Designing a nanobody against the ACB domain of mouse ACBD5

The target was the ACB domain of mouse acyl-CoA-binding domain-containing protein 5 (ACBD5).

Target sequence: YETRFEAAVKVIQSLPKNGSFQPTNEMMLKFYSFYKQATEGPCKLSRPGFWDPIGRYKWDAWSSLGDMTKEEAMIAYVEEMKKIIETMPM

Starting nanobody: QVQLVESGGGMVQPGGSLRLSCAASGFAFLYADMSWVRRAPGKGPEWVSTILFAELGISYADSVKGRFTISRDNAKNTLYLQMNSLKPEDTALYYCARIKDGGSRREFDHWGQGTQVTVSS

The site was mostly helical, with the target's hydrophobic and aromatic Met28, Leu29, Phe31, Tyr32, Tyr35 and Ile54 alongside its charged Lys36, Asp52 and Lys58. The nanobody met it with its three binding loops, CDR1 to CDR3, and some framework. Residues are numbered sequentially along each chain, not by an antibody scheme.

All structures and effects were computed by a predictive model, not measured. Each candidate was built on the incumbent, the best design up to that point.

1. Phe53→Asn and Leu56→Asn in CDR2, with Gly102→Lys in CDR3, were predicted to impair binding. Phe53 had rested against target Met28, Leu29, Tyr32 and Lys58, whereas Asn53 only hydrogen-bonded to Lys58. Neither Asn56 nor Lys102 found a lasting partner, and the nanobody shifted. Lost hydrophobic packing was a likely cause, and the starting design stayed.

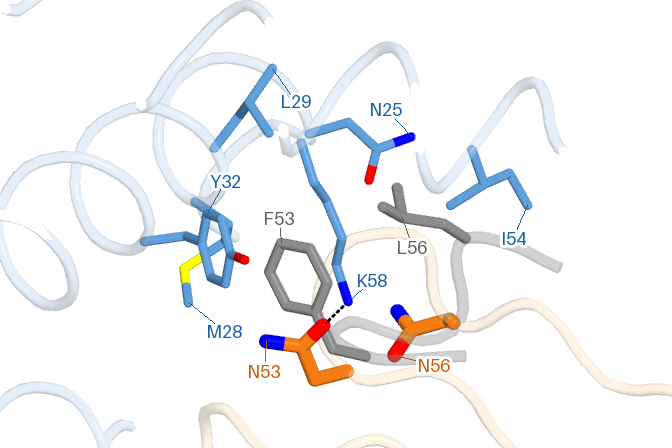
Phe53→Asn and Leu56→Asn are shown with old side chains gray, new ones orange, and target residues, including Met28, Tyr32 and Ile54, blue. Each close-up shows one of several predicted models, with close polar atoms joined by dashes; only those that persist from model to model count as bonds in the text.

2. Asp33→Gln in CDR1, with Leu52→Tyr and Phe53→Gln in CDR2, was computed to be unfavorable. Gln33 traded a salt bridge to target Lys58 for contacts with target Asp52 and Ile54. Tyr52 lay against target Ile54 and Lys58, but Gln53 only grazed target Met28, again suggesting that an amide suited this patch poorly.

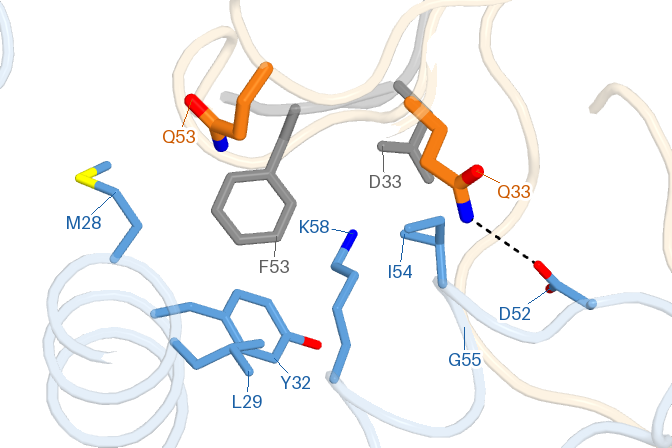
Phe53→Gln and Asp33→Gln appear with target Met28, Asp52, Ile54 and Lys58.

3. Ala54→Val in CDR2, with Asp101→Thr and Arg105→Ser in CDR3, gave a predicted loss. Val54 touched target Asn25 instead of Met28, Thr101 gave up the salt bridge to target Lys36, and Ser105 lost contact with target Asp52. Removing charges that complemented the target may have contributed.

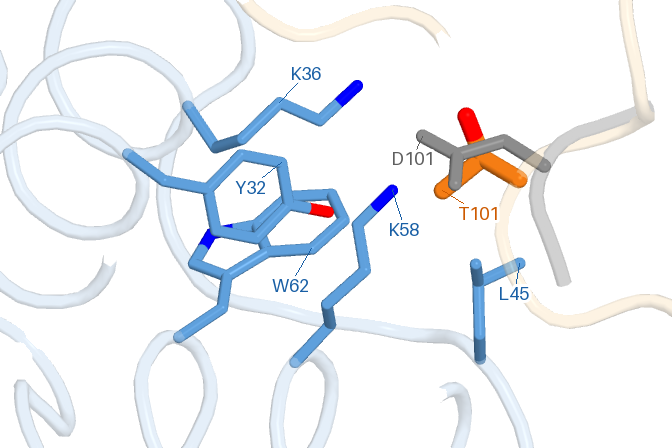
Asp101→Thr is drawn with target Tyr32, Lys36 and Leu45.

4. Tyr31→Gly in CDR1, with Asp101→Leu and Gly102→Glu, was predicted to destabilize the complex greatly. The candidate could not be placed reliably, so its contacts were unknown. Tyr31 had nestled among target Phe31, Tyr32 and Tyr35 and hydrogen-bonded to target Tyr77. Glycine offered no substitute for that ring, nor leucine for the charge of Asp101.

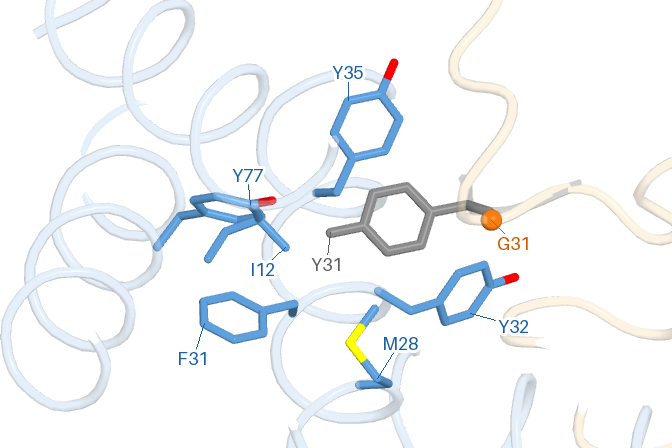
Tyr31→Gly, laid onto the earlier design's pose, is shown among target Phe31, Tyr32, Tyr35 and Tyr77.

5. Leu30→Phe and Tyr31→Arg in CDR1, with Glu55→Tyr in CDR2, were expected to hurt severely. No dependable arrangement emerged. The swaps enlarged a residue lying against target Ile12, Gln13 and Met28, put a charge where a ring had met the aromatic cluster, and removed the acid paired with target Lys17. Any of these could have mattered.

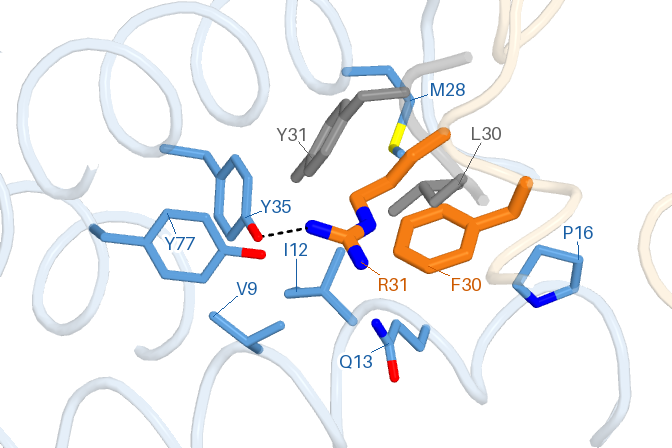
Tyr31→Arg and Leu30→Phe appear with target Ile12, Met28, Tyr35 and Tyr77.

6. Asp101→Glu, Gly102→Tyr and Arg105→Tyr, all in CDR3, were predicted to improve binding, and this candidate became the incumbent. Glu101, longer by a methylene, bridged target Lys58 as well as Lys36 and hydrogen-bonded to target Tyr32, though it neared the like charge of target Glu40. Tyr102 lay against target Leu45, Pro48, Trp59 and Trp62 and also hydrogen-bonded to Tyr32. Tyr105 had no stable partner, making the other swaps the likelier contributors.

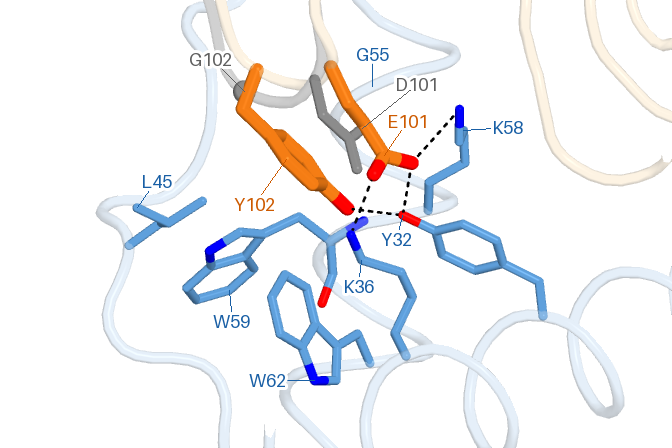
Asp101→Glu and Gly102→Tyr are drawn with target Tyr32, Lys36, Leu45 and Lys58.

7. Ala28→Val in CDR1, with Tyr102→Gly and Arg106→Tyr in CDR3, produced a predicted loss. Val28 added contact with target Val9, and Tyr106 hydrogen-bonded to target Asp52. These apparently did not make up for removing the Tyr102 ring, as glycine merely brushed target Leu45.

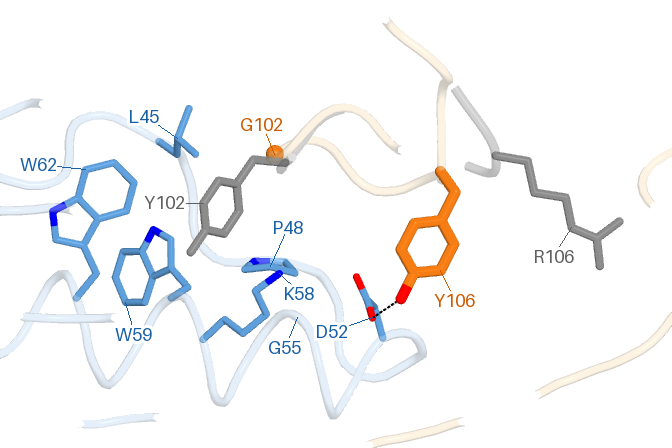
Tyr102→Gly and Arg106→Tyr appear with target Leu45, Pro48 and Asp52.

8. Ala54→Gly, Tyr102→Gly and the neighboring Gly103→Ser were computed to be unfavorable. Gly54 gave up packing against target Met28, and Ser103 scarcely reached target Asp52. The missing Tyr102 ring, shared with the previous candidate, was a plausible cause, although neither candidate isolated it.

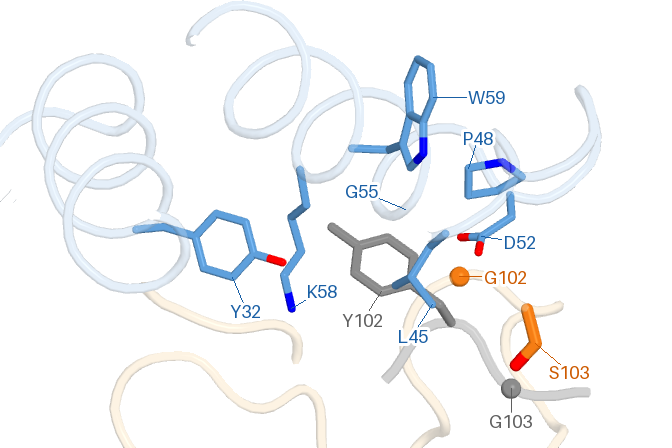
Tyr102→Gly and Gly103→Ser are shown with target Leu45, Pro48, Asp52 and Trp59.

9. Leu52→Tyr and Phe53→Met, with Lys100→Ser in CDR3, brought a large predicted gain and were carried forward. Tyr52 still met target Ile54, Met53 kept the partners of phenylalanine, and position 100 remained without lasting contact. Binder Tyr31 gained a backbone hydrogen bond to target Lys58, and binder Leu56 reached target Leu29. Binder Tyr102 exchanged its contacts with target Tyr32, Pro48 and Trp59 for a hydrogen bond to Glu40. Flexible methionine may have let the loops settle, but the swapped residues' own contacts did not explain the gain.

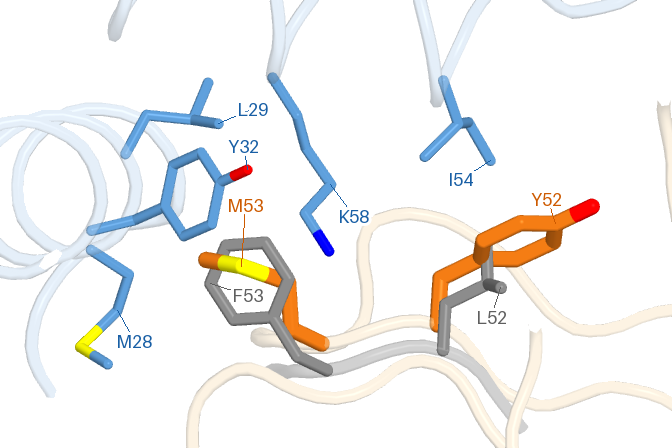
Phe53→Met and Leu52→Tyr appear with target Met28, Leu29, Tyr32 and Ile54.

10. Met53→Glu, Glu55→His and Tyr105→Lys were predicted to impair binding sharply. No trustworthy complex was obtained. In the incumbent, Met53 covered a largely hydrophobic patch, where burying a carboxylate would probably be costly. Tyr105 had by then settled against target Trp51 and Asp52, while Glu55 had no regular partner to lose.

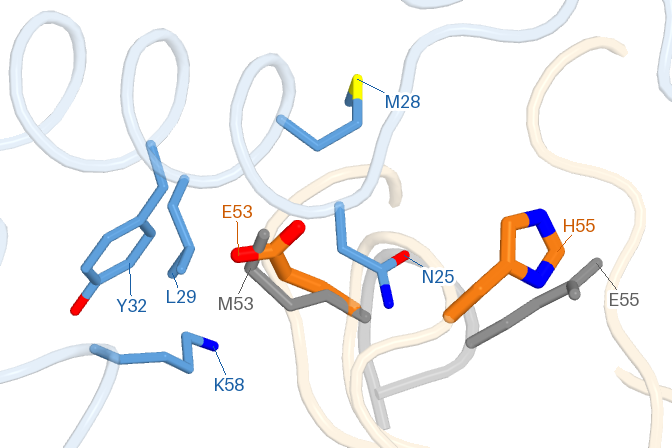
Met53→Glu and Glu55→His are drawn with target Asn25, Met28, Leu29 and Tyr32.

11. Ala54→Gly and Glu55→Arg, with Phe108→Tyr in CDR3, were predicted to stabilize the complex and entered the incumbent. Arg55 hydrogen-bonded to the backbone of target Pro23 and, through its own backbone, to target Asn25. Binder Tyr31 gained packing against target Met28 as binder positions 30 and 54 gave it up. Tyr108 made no lasting contact, so the CDR2 swaps seemed the likelier source.

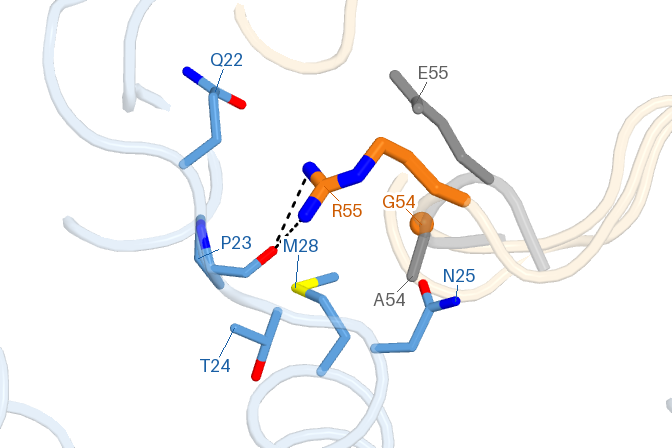
Glu55→Arg and Ala54→Gly appear with target Pro23, Asn25 and Met28.

12. Tyr31→His, with Tyr52→Arg and Gly57→Thr in CDR2, was computed to be strongly unfavorable. His31 kept much of the aromatic contact but no longer packed against target Met28 or Tyr77. Arg52 formed a salt bridge to target Asp52 yet approached the positive target Lys58, and Thr57 leaned on target Ile54. Thinner packing and charge repulsion may both have contributed.

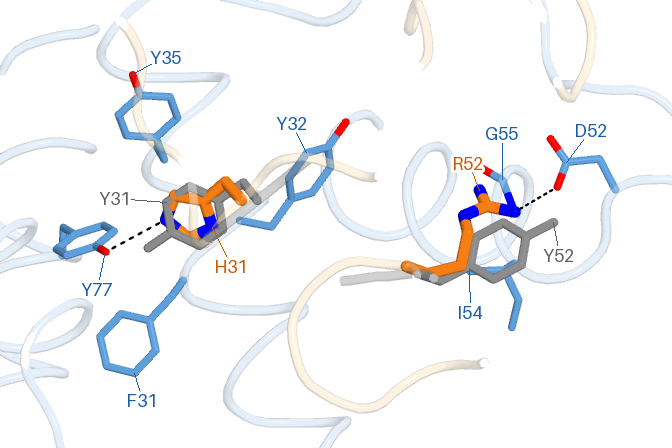
Tyr31→His and Tyr52→Arg are shown with target Tyr32, Asp52, Ile54 and Tyr77.

13. Gly54→Arg, Glu101→Gln and Tyr102→Asp led to a large predicted loss. The nanobody's placement was too uncertain to read contacts. Possible causes included crowding in CDR2, neutralizing the partner of target Lys36 and Lys58, and putting an acid where tyrosine had bonded to target Glu40.

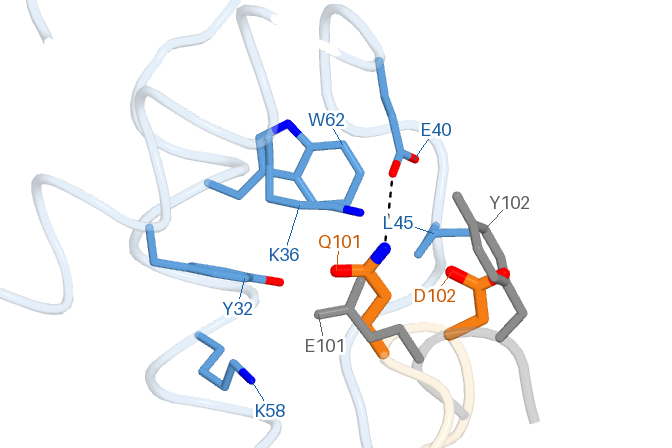
Glu101→Gln and Tyr102→Asp appear with target Lys36, Glu40, Leu45 and Lys58.

14. Tyr52→Leu, Gly54→Ala and Arg55→Glu, all returns to starting residues, were expected to hurt greatly. Leu52 still touched target Ile54, Ala54 regained target Met28, and Glu55 paired with target Lys17. That salt bridge apparently could not offset losing the Arg55 hydrogen bonds and some packing by binder Tyr31 and Leu56.

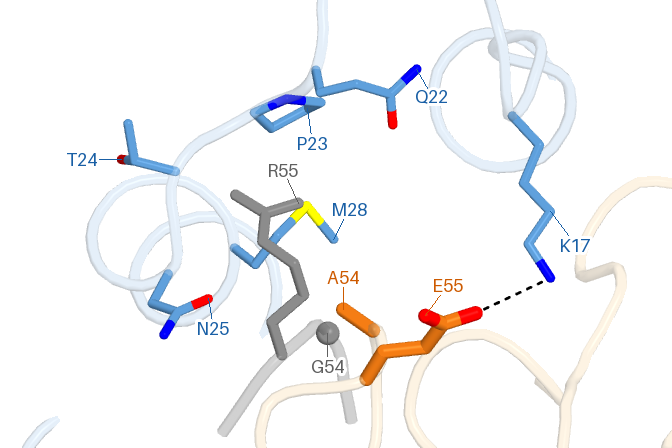
Arg55→Glu and Gly54→Ala are drawn with target Lys17, Pro23, Asn25 and Met28.

15. Tyr52→Lys, Arg55→Asp and Tyr105→Gly were predicted to destabilize the complex severely. Lys52 gained a salt bridge to target Asp52, but the short Asp55 lost the hydrogen bonds to target Pro23 and Asn25, and Gly105 had no ring to lay against target Trp51. Again, a new ion pair seemed poor compensation.

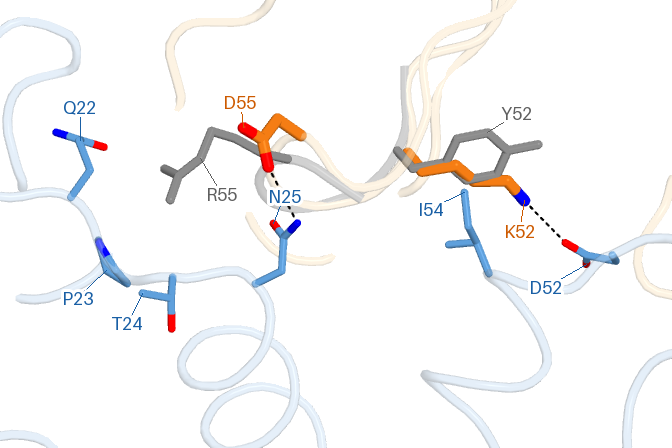
Arg55→Asp and Tyr52→Lys appear with target Pro23, Asn25, Asp52 and Ile54.

16. For Tyr52→Leu, Arg55→Glu and Glu101→Asp, the predicted loss was large. Leu52 stayed on target Ile54, and Asp101 preserved the lysine salt bridges, though not the packing against target Tyr32. Glu55 held no partner. The overlap with candidate 14 pointed toward binder positions 52 and 55 without separating them.

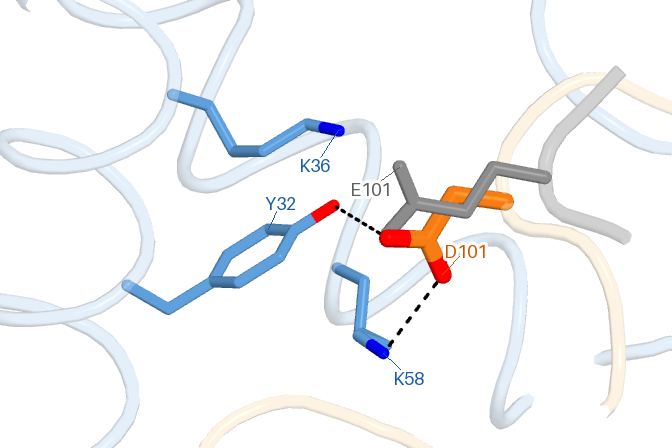
Glu101→Asp is shown with target Tyr32, Lys36 and Lys58.

17. Gly57→Ile, Glu101→Tyr and Tyr105→Phe were computed to be highly unfavorable. Ile57 met target Ile54, but Phe105 came away from target Trp51 and Asp52. Tyr101 rested against target Gly55 and Lys58 and could not form the salt bridges of glutamate, probably an important part of the cost.

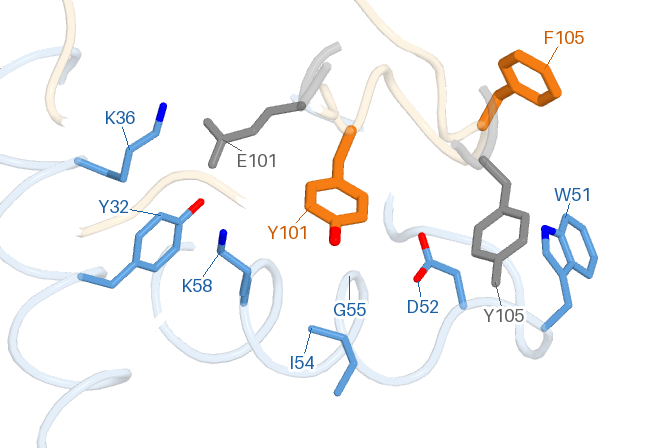
Glu101→Tyr and Tyr105→Phe appear with target Lys36, Trp51, Asp52 and Lys58.

The best design overall was candidate 11, a large predicted gain over the start. It carried Leu52→Tyr, Phe53→Met, Ala54→Gly, Glu55→Arg, Lys100→Ser, Asp101→Glu, Gly102→Tyr, Arg105→Tyr and Phe108→Tyr, and its interface was modelled with confidence.

Final nanobody: QVQLVESGGGMVQPGGSLRLSCAASGFAFLYADMSWVRRAPGKGPEWVSTIYMGRLGISYADSVKGRFTISRDNAKNTLYLQMNSLKPEDTALYYCARISEYGSYREYDHWGQGTQVTVSS

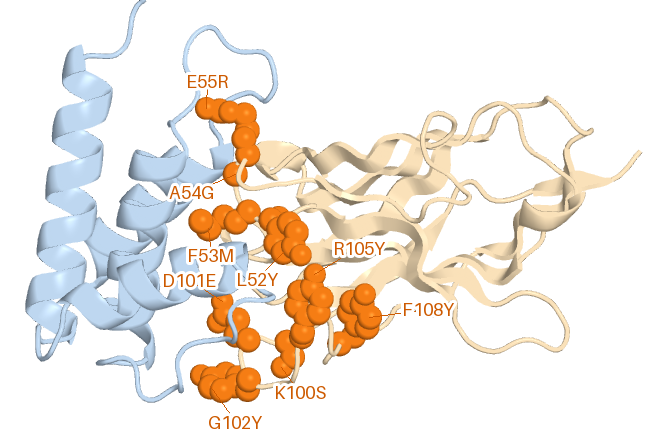
The whole final complex is shown with the target pale blue, the binder pale orange, and side chains that differ from the start as orange spheres.

Because swaps always came in groups, the preferences of single positions remained inferences. At the center, the predictions favored binder Tyr31 in the target's aromatic cluster and a hydrophobic residue at binder position 53, methionine in the best design, against target Met28, Leu29 and Tyr32. Around these they favored binder Tyr52 and Leu56 over target Ile54, and Gly54 with Arg55 beside target Pro23 and Asn25. In CDR3 they favored Glu101 between target Lys36 and Lys58, with Tyr102 against target Leu45 and Tyr105 against target Trp51. Binder Ser100 and Tyr108 had no evident interface role.

The predictions disfavored candidates that replaced binder Tyr31, put an amide or acid at 53, restored an acid at 55, neutralized 101 or removed the ring at 102. Those with a positive charge at binder position 52 also fared poorly despite a new salt bridge, so added ion pairs were not favored when existing packing and hydrogen bonds were lost alongside them.